Designing a minibinder against an ORF6C domain-containing protein

The target is an ORF6C domain-containing protein, possibly just one domain of it. Its site is largely helical, with some loop, and mixes basic side chains with aromatic and small nonpolar ones.

Target sequence: MKNELLESVTDVTQEDILIQVLENQKQLKQQQKSLESDVDYLKNEQPVNPSVCLDLERIRKKKVIDILGGKDSPAYRDSHFARSVFAQAAKDFKDHFRIPRYDLLKRKDELNAYEYWRNWEPNTNTKICIKTKNKQLELFGGLL

Starting binder, 65 residues: PPMSPRKERKLRKMERLLRAFEAGRAGEEYVDEEADEDEDELLKGLDDDAMRDFMSYLWDDILDD

Structure prediction before any mutation:
């Protein structure tokens, strides 16, 4: 009699504790999912690592040099003209990603930034000017 | 061995541009009586990022000389 009552009270207590543990586990799992979502959002809105900024700097510089025709080209050696191409590249990139500075590029845009420089070209007038400037060296050499 | 006149001219130009750029960022008036219209033209219309890229280009041109 006394042992049966104690077991009955113990069984109810064990069931109540188990229900509370399961409810707590459900709430923790929901909190974990919410936290994981918040962490993903914060990661994507943070600026890129400085190492990515340096890597992108190297890539865009190479891109501008290649577009000018390389380090031996007249367009590259014309510092006034080269300046205009660097200014155009900076404006185009910042306008596209809607950032006021290169180091504010968001991590979500990192891969898009690499692709951007792969495909970036100066405007049509600049491309024509590059071709003309690089052709003029051949003409001057011929005139000697 | 003395530096080539072309490389020396590039280094002087880069030094003047760097000083003018730093003064502009500090909000200070910069007066360089040796500066010419070409240097004013080079600084015109560049933001800090574009200027940093341009200065890196000038430095590479100097090192290749």
């Amino acid at each position: 009699m006394k042992n049966e009552l104690l077991e009955s009270v113990t069984d109810v207590t064990q069931e109540d504790i188990l229900i509370q543990v399961l409810e707590n586990q459900k709430q923790l799992k929901q909190q974990q999912k919410s936290l994981e979502s918040d962490v993903d959002y914060l990661k994507n809105e943070q600026p890129v690592n400085p190492s990515v900024c340096l890597d992108l700097e190297r890539i865009r510089k190479k891109k501008v040099i290649d577009i000018l025709g390389g380090k031996d080209s007249p367009a590259y050696r014309d510092s006034h003209f080269a300046r205009s191409v660097f200014a155009q590249a900076a404006k185009d990139f910042k306008d596209h990603f809607r950032i006021p500075r290169y180091d504010l590029l968001k991590r979500k845009d990192e891969l898009n930034a690499y692709e951007y420089w792969r495909n970036w070209e100066p405007n049509t007038n600049t491309k024509i000017c590059i071709k003309t400037k690089n052709k003029q060296l051949e003409l001057f050499g011929g005139l000697l | 061995p003395p530096m080539s006149p072309r490389k020396e001219r590039k280094l002087r130009k880069m030094e003047r541009l760097l000083r003018a750029f730093e003064a502009g960022r500090a909000g200070e008036e910069y007066v360089d009586e040796e500066a010419d219209e070409d240097e004013d033209e080079l600084l015109k219309g560049l933001d800090d990022d574009a200027m940093r890229d341009f200065m890196s280009y000038l430095w590479d041109d100097i090192l290749d000389d």

The binder meets the site mainly through its second and third helices and the loop between them. All structures and binding effects described here are computed, and none has been measured. Each mutant is built on the running best, initially the starting binder, and compared with it.

1. Changing L to D at position 46 is predicted to be neutral. This loop leucine lies against target R83 and A87, whereas the aspartate finds no lasting partner. The binder's backbone hydrogen bonds to R83 also go, but new links, including a salt bridge from binder E41 to R83, may compensate. The leucine stays.

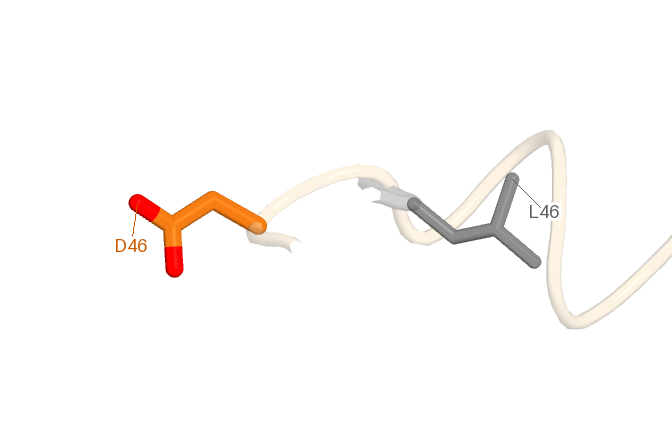
L to D at position 46, with the old binder laid onto the new pose and no target residue near enough to draw; close-ups show old side chains in gray, new ones in orange and target residues in blue. These views use one predicted model apiece and draw its polar contacts as dashes; some don't hold up in repeat predictions, and the text doesn't count them.

2. Together, A to L at position 50 and D to N at position 53 lower predicted binding. In the third helix, binder A50 grazes target F86, A87 and A90, while binder D53 forms a salt bridge with target R60 and rests on F86. The mutant cannot be placed reliably. Losing the charge is a plausible cause, though the mutations are not separated, and neither is kept.

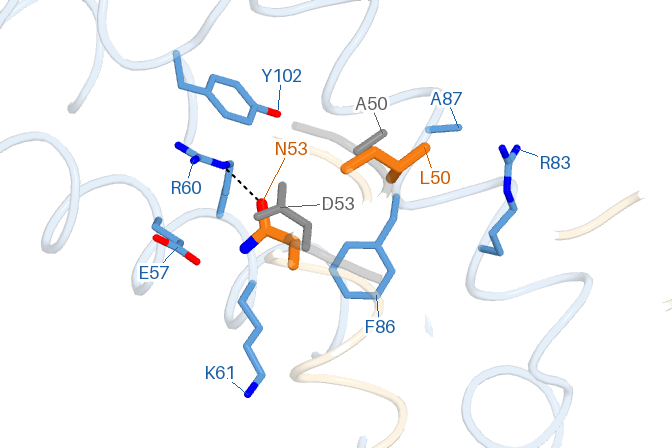
A to L at position 50 and D to N at position 53, with target residues including E57, R60, F86 and A87.

3. The computed verdict on R to S at position 6 with R to Y at position 52 is unchanged binding. These positions, in the first and third helices, make no lasting contact with the target before or after. Binder D38 gains a backbone hydrogen bond to target H80 without evident benefit, and the pair is set aside.

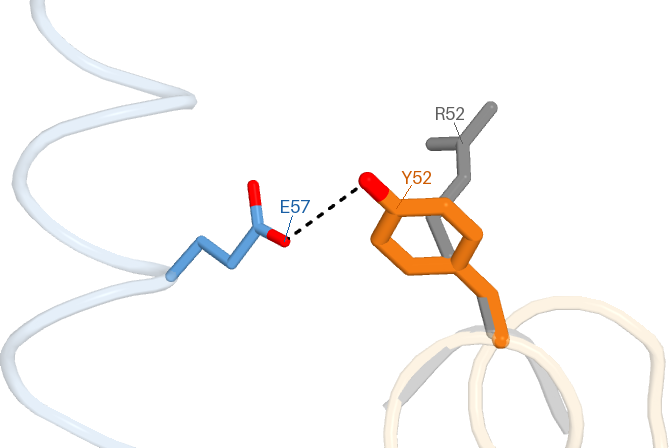
R to Y at position 52, with target E57.

4. With K to Y at position 13, the binder is expected to grip about as tightly as the running best. The first-helix lysine only brushes target S79, and the tyrosine loses that touch. Binder K10 picks up a hydrogen bond to S79, among other small gains, but the lysine at 13 is retained.

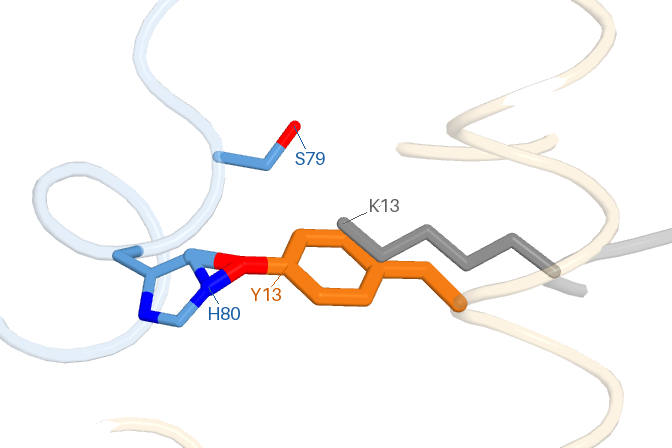
K to Y at position 13, with target S79 and H80.

5. Next to the running best, the mutant with R to K at position 52 and D to F at position 53 is predicted to bind far worse. Its placement is uncertain. The swap at 52 is conservative and affects no lasting contact, so suspicion falls on 53, where a bulky ring replaces the acid paired with target R60. Both are discarded.

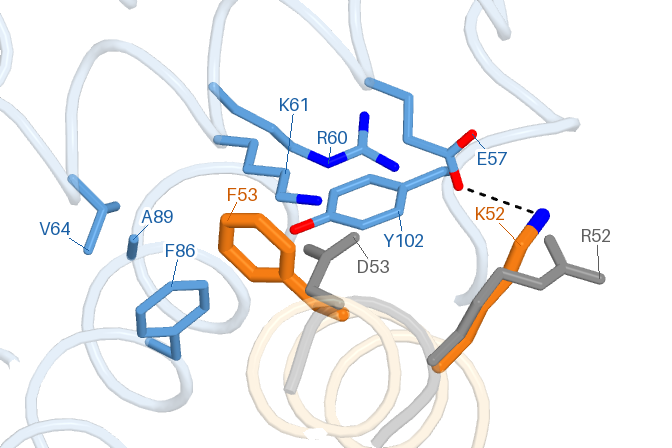
R to K at position 52 and D to F at position 53, with target residues including E57, R60, K61 and F86.

6. In the model, F to P at position 54 weakens binding greatly. The phenylalanine lies against target S79 and R83, and the mutant has no trustworthy bound position. Proline removes that broad face and lacks the backbone amide hydrogen a helix needs, so either lost packing or a distorted third helix could be responsible. F54 stays.

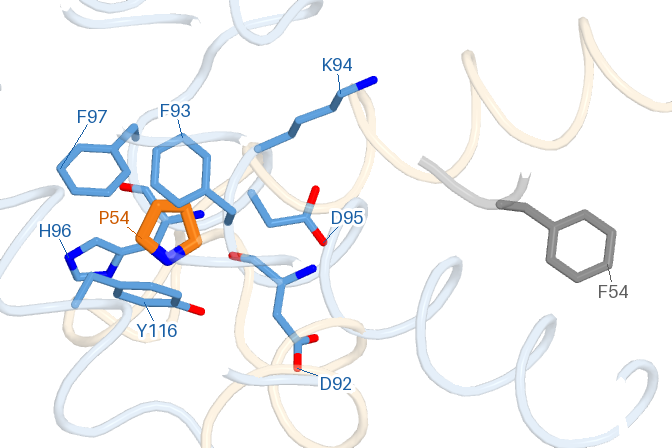
F to P at position 54, with the mutant laid onto the earlier pose and target residues D92 to F97 and Y116 drawn.

7. For K to Q at position 13, the predicted effect is neutral. Glutamine skims target S79 just as lysine does, with minor contact changes elsewhere. Taken with the tyrosine, this suggests a peripheral position where charge matters little. The running best stands.

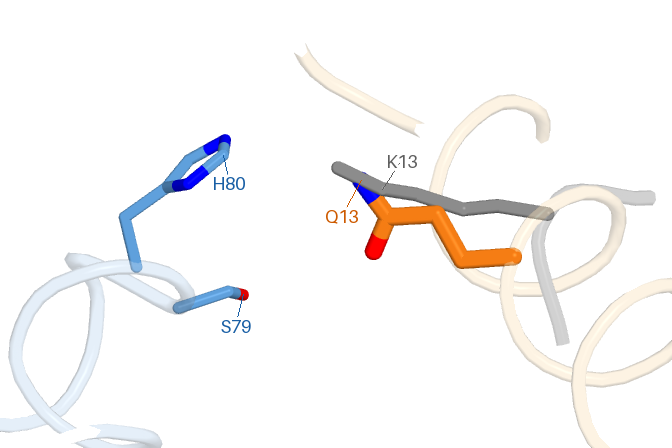
K to Q at position 13, with target S79 and H80.

8. Here L to A at position 43 keeps predicted binding steady. The leucine, in the second helix, makes only glancing contact with target R83, and alanine makes none that persists. The large side chain seems dispensable, but trimming it gains nothing and is not adopted.

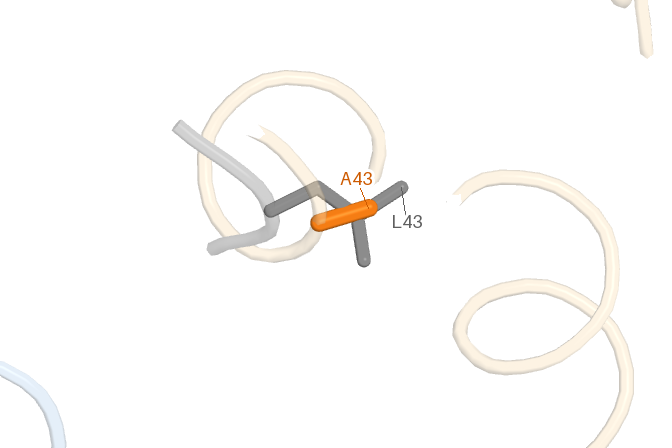
L to A at position 43, with no target residue close enough to draw.

9. The modelled verdict on A to R at position 50 is unchanged binding. Arginine settles against target A87 and A90, and binder R52 gains a salt bridge to target E57. In exchange, binder L46 leaves A87 and binder D53 leaves target F86. The alanine stays, although there is evidently room here for a long, flexible side chain.

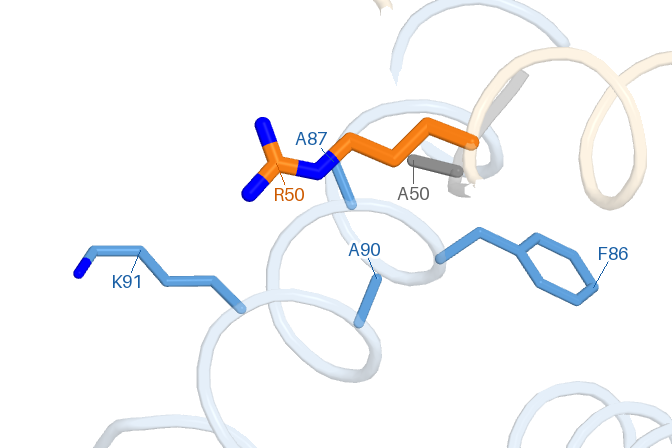
A to R at position 50, with target F86, A87, A90 and K91.

10. Once E to D at position 39 and L to I at position 46 are made, the binder is expected to grip more tightly. Position 39, in the second helix, has no lasting partner either way. Isoleucine keeps the contact with target R83 but gives up A87, and binder D38 gains a hydrogen bond to target H80. The branched side chain may settle the loop, but neither mutation can be credited alone. This becomes the running best.

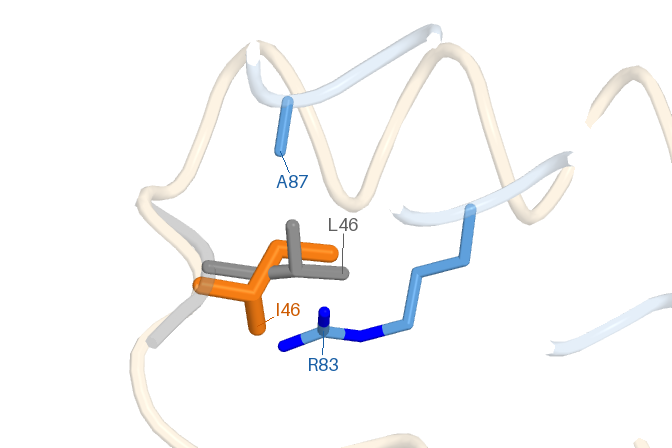
L to I at position 46, with target R83 and A87.

11. Against the new running best, D to W at position 47 with D to I at position 49 is predicted to bind far worse. Both aspartates, one in the loop and one early in the third helix, form salt bridges with target K94. Binder D49 also hydrogen-bonds to the backbone of target Y102. Hydrophobic replacements cannot supply this pairing, which probably explains why no reliable complex emerges. The aspartates remain.

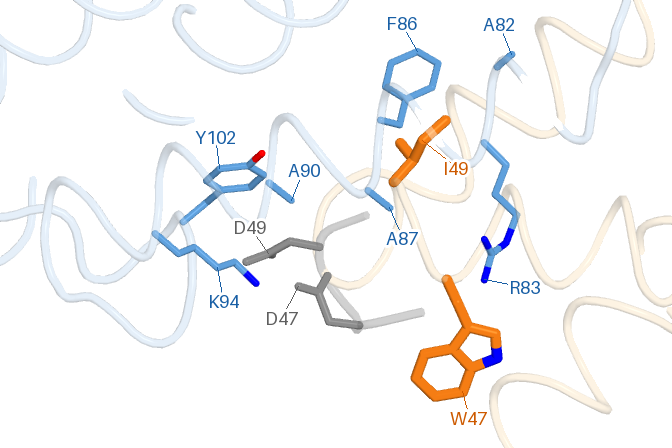
D to W at position 47 and D to I at position 49, laid onto the earlier pose, with target residues including A90, K94 and Y102.

12. Combining K to D at position 44 with D to W at position 49 sharply weakens computed binding. The docking is again uncertain. Binder K44 hydrogen-bonds to target R83 through its backbone, which aspartate could in principle preserve. Losing D49's links to target K94 and Y102 is the likelier cause, though it is not isolated. Neither mutation is kept.

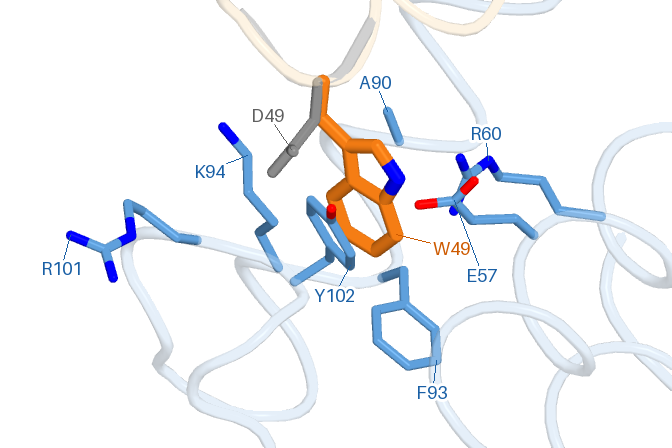
D to W at position 49, with target residues including K94, R101 and Y102.

13. The prediction for S to W at position 56 is favorable. This third-helix serine hydrogen-bonds to target K61, while tryptophan lies against both K61 and target F86. Its broad ring suits the lysine's hydrocarbon stem and the neighboring aromatic, and this packing apparently outweighs losing the hydrogen bond and binder D60's salt bridge to K61. The mutant is the new running best.

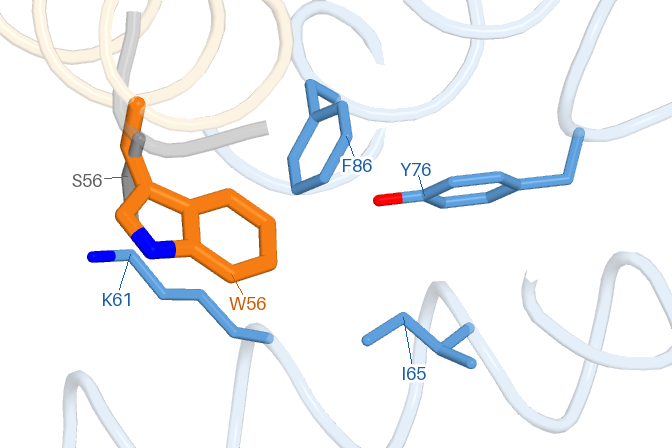
S to W at position 56, with target K61, I65, Y76 and F86.

14. Here R to Y at position 52, now on its own, raises predicted binding. Neither side chain holds a lasting contact with the target, and binder D49 loses its contact with target R101, so the contacts do not explain the gain. The same mutation appeared in the neutral third mutant, so its value may depend on the surrounding sequence. It is carried forward.

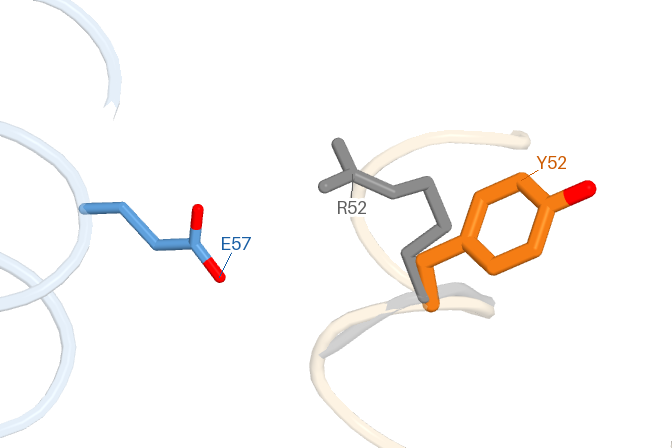
R to Y at position 52, with target E57.

15. The computed verdict on D to E at position 40 is unchanged binding. The mutation lengthens a second-helix side chain without altering its charge, and neither version engages the target. The aspartate stays.

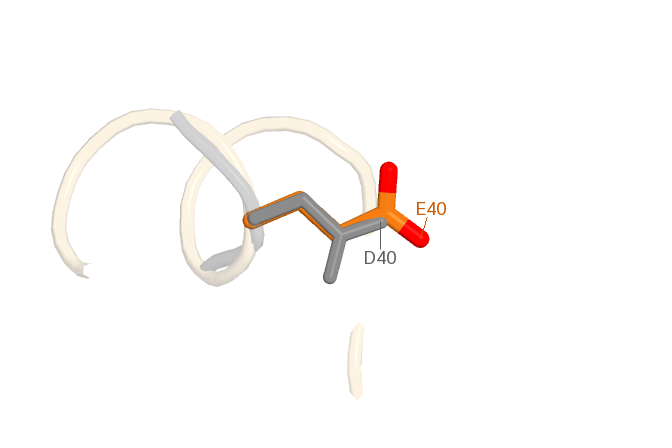
D to E at position 40, with no target residue close enough to draw.

16. With L to P at position 43, the binder is expected to grip far more loosely than the running best. No dependable bound arrangement is found. Since alanine is tolerated here, losing the leucine's faint touch on target R83 is an unlikely cause. Proline more probably distorts the backbone between binder L42 and K44, which both hydrogen-bond to R83. It is dropped.

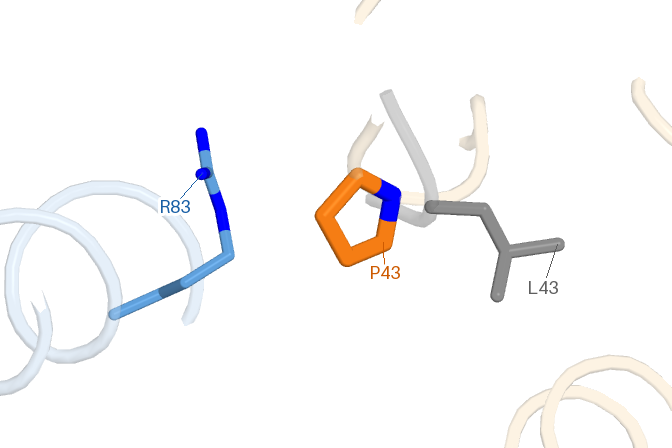
L to P at position 43, with target R83.

17. Next to the running best, the mutant with V to E at position 31 is predicted to bind about equally well. This loop position forms no persistent contact with either residue, so the added charge seems to find no partner on the target. The valine is retained.

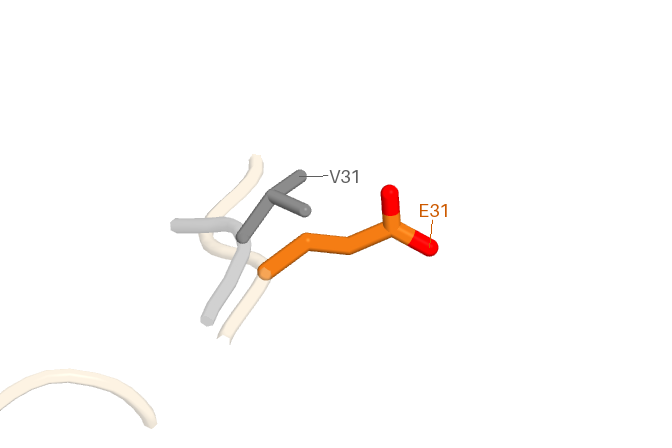
V to E at position 31, with no target residue close enough to draw.

The overall best is mutant 14, carrying E to D at position 39, L to I at position 46, R to Y at position 52 and S to W at position 56. It is predicted to bind far better than the starting binder, with a confidently modelled interface.

Final binder: PPMSPRKERKLRKMERLLRAFEAGRAGEEYVDEEADEDDDELLKGIDDDAMYDFMWYLWDDILDD

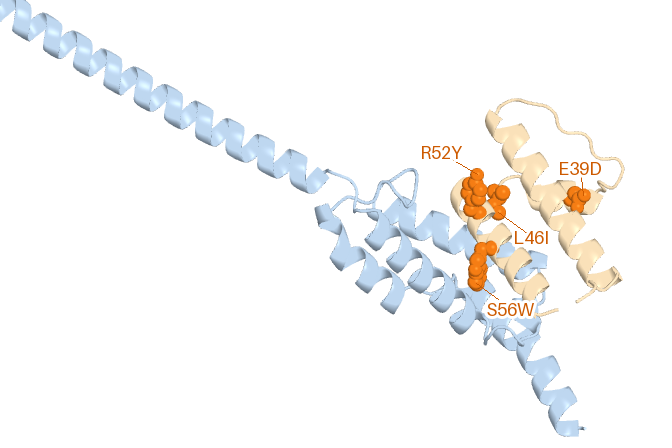
The final complex, with the target pale blue, the binder pale orange and side chains that differ from the start as orange spheres.

For this target, the predictions favor acids facing the basic side chains and aromatics along the helical surface. Binder D47 and D49 pair with target K94, D53 with target R60, and D60 with target K71. Binder F54 covers target S79 and R83, while W56 lies against target K61, I65 and F86. Binder Y57, never varied, contacts target Y76, S79, A82 and F86. Further along, binder D38, E41 and L42 meet target H80, and target R83 takes backbone hydrogen bonds from binder L42 and K44 and nonpolar contact from I46. Tyrosine is favored at binder position 52 in this sequence, for reasons that remain unclear.

The predictions argue against proline at binder positions 43 and 54, and against giving up the acids at 47, 49 and 53, although those acids are only ever changed in double mutants. The changes tried at peripheral positions 13, 31 and 40 are predicted to make little difference.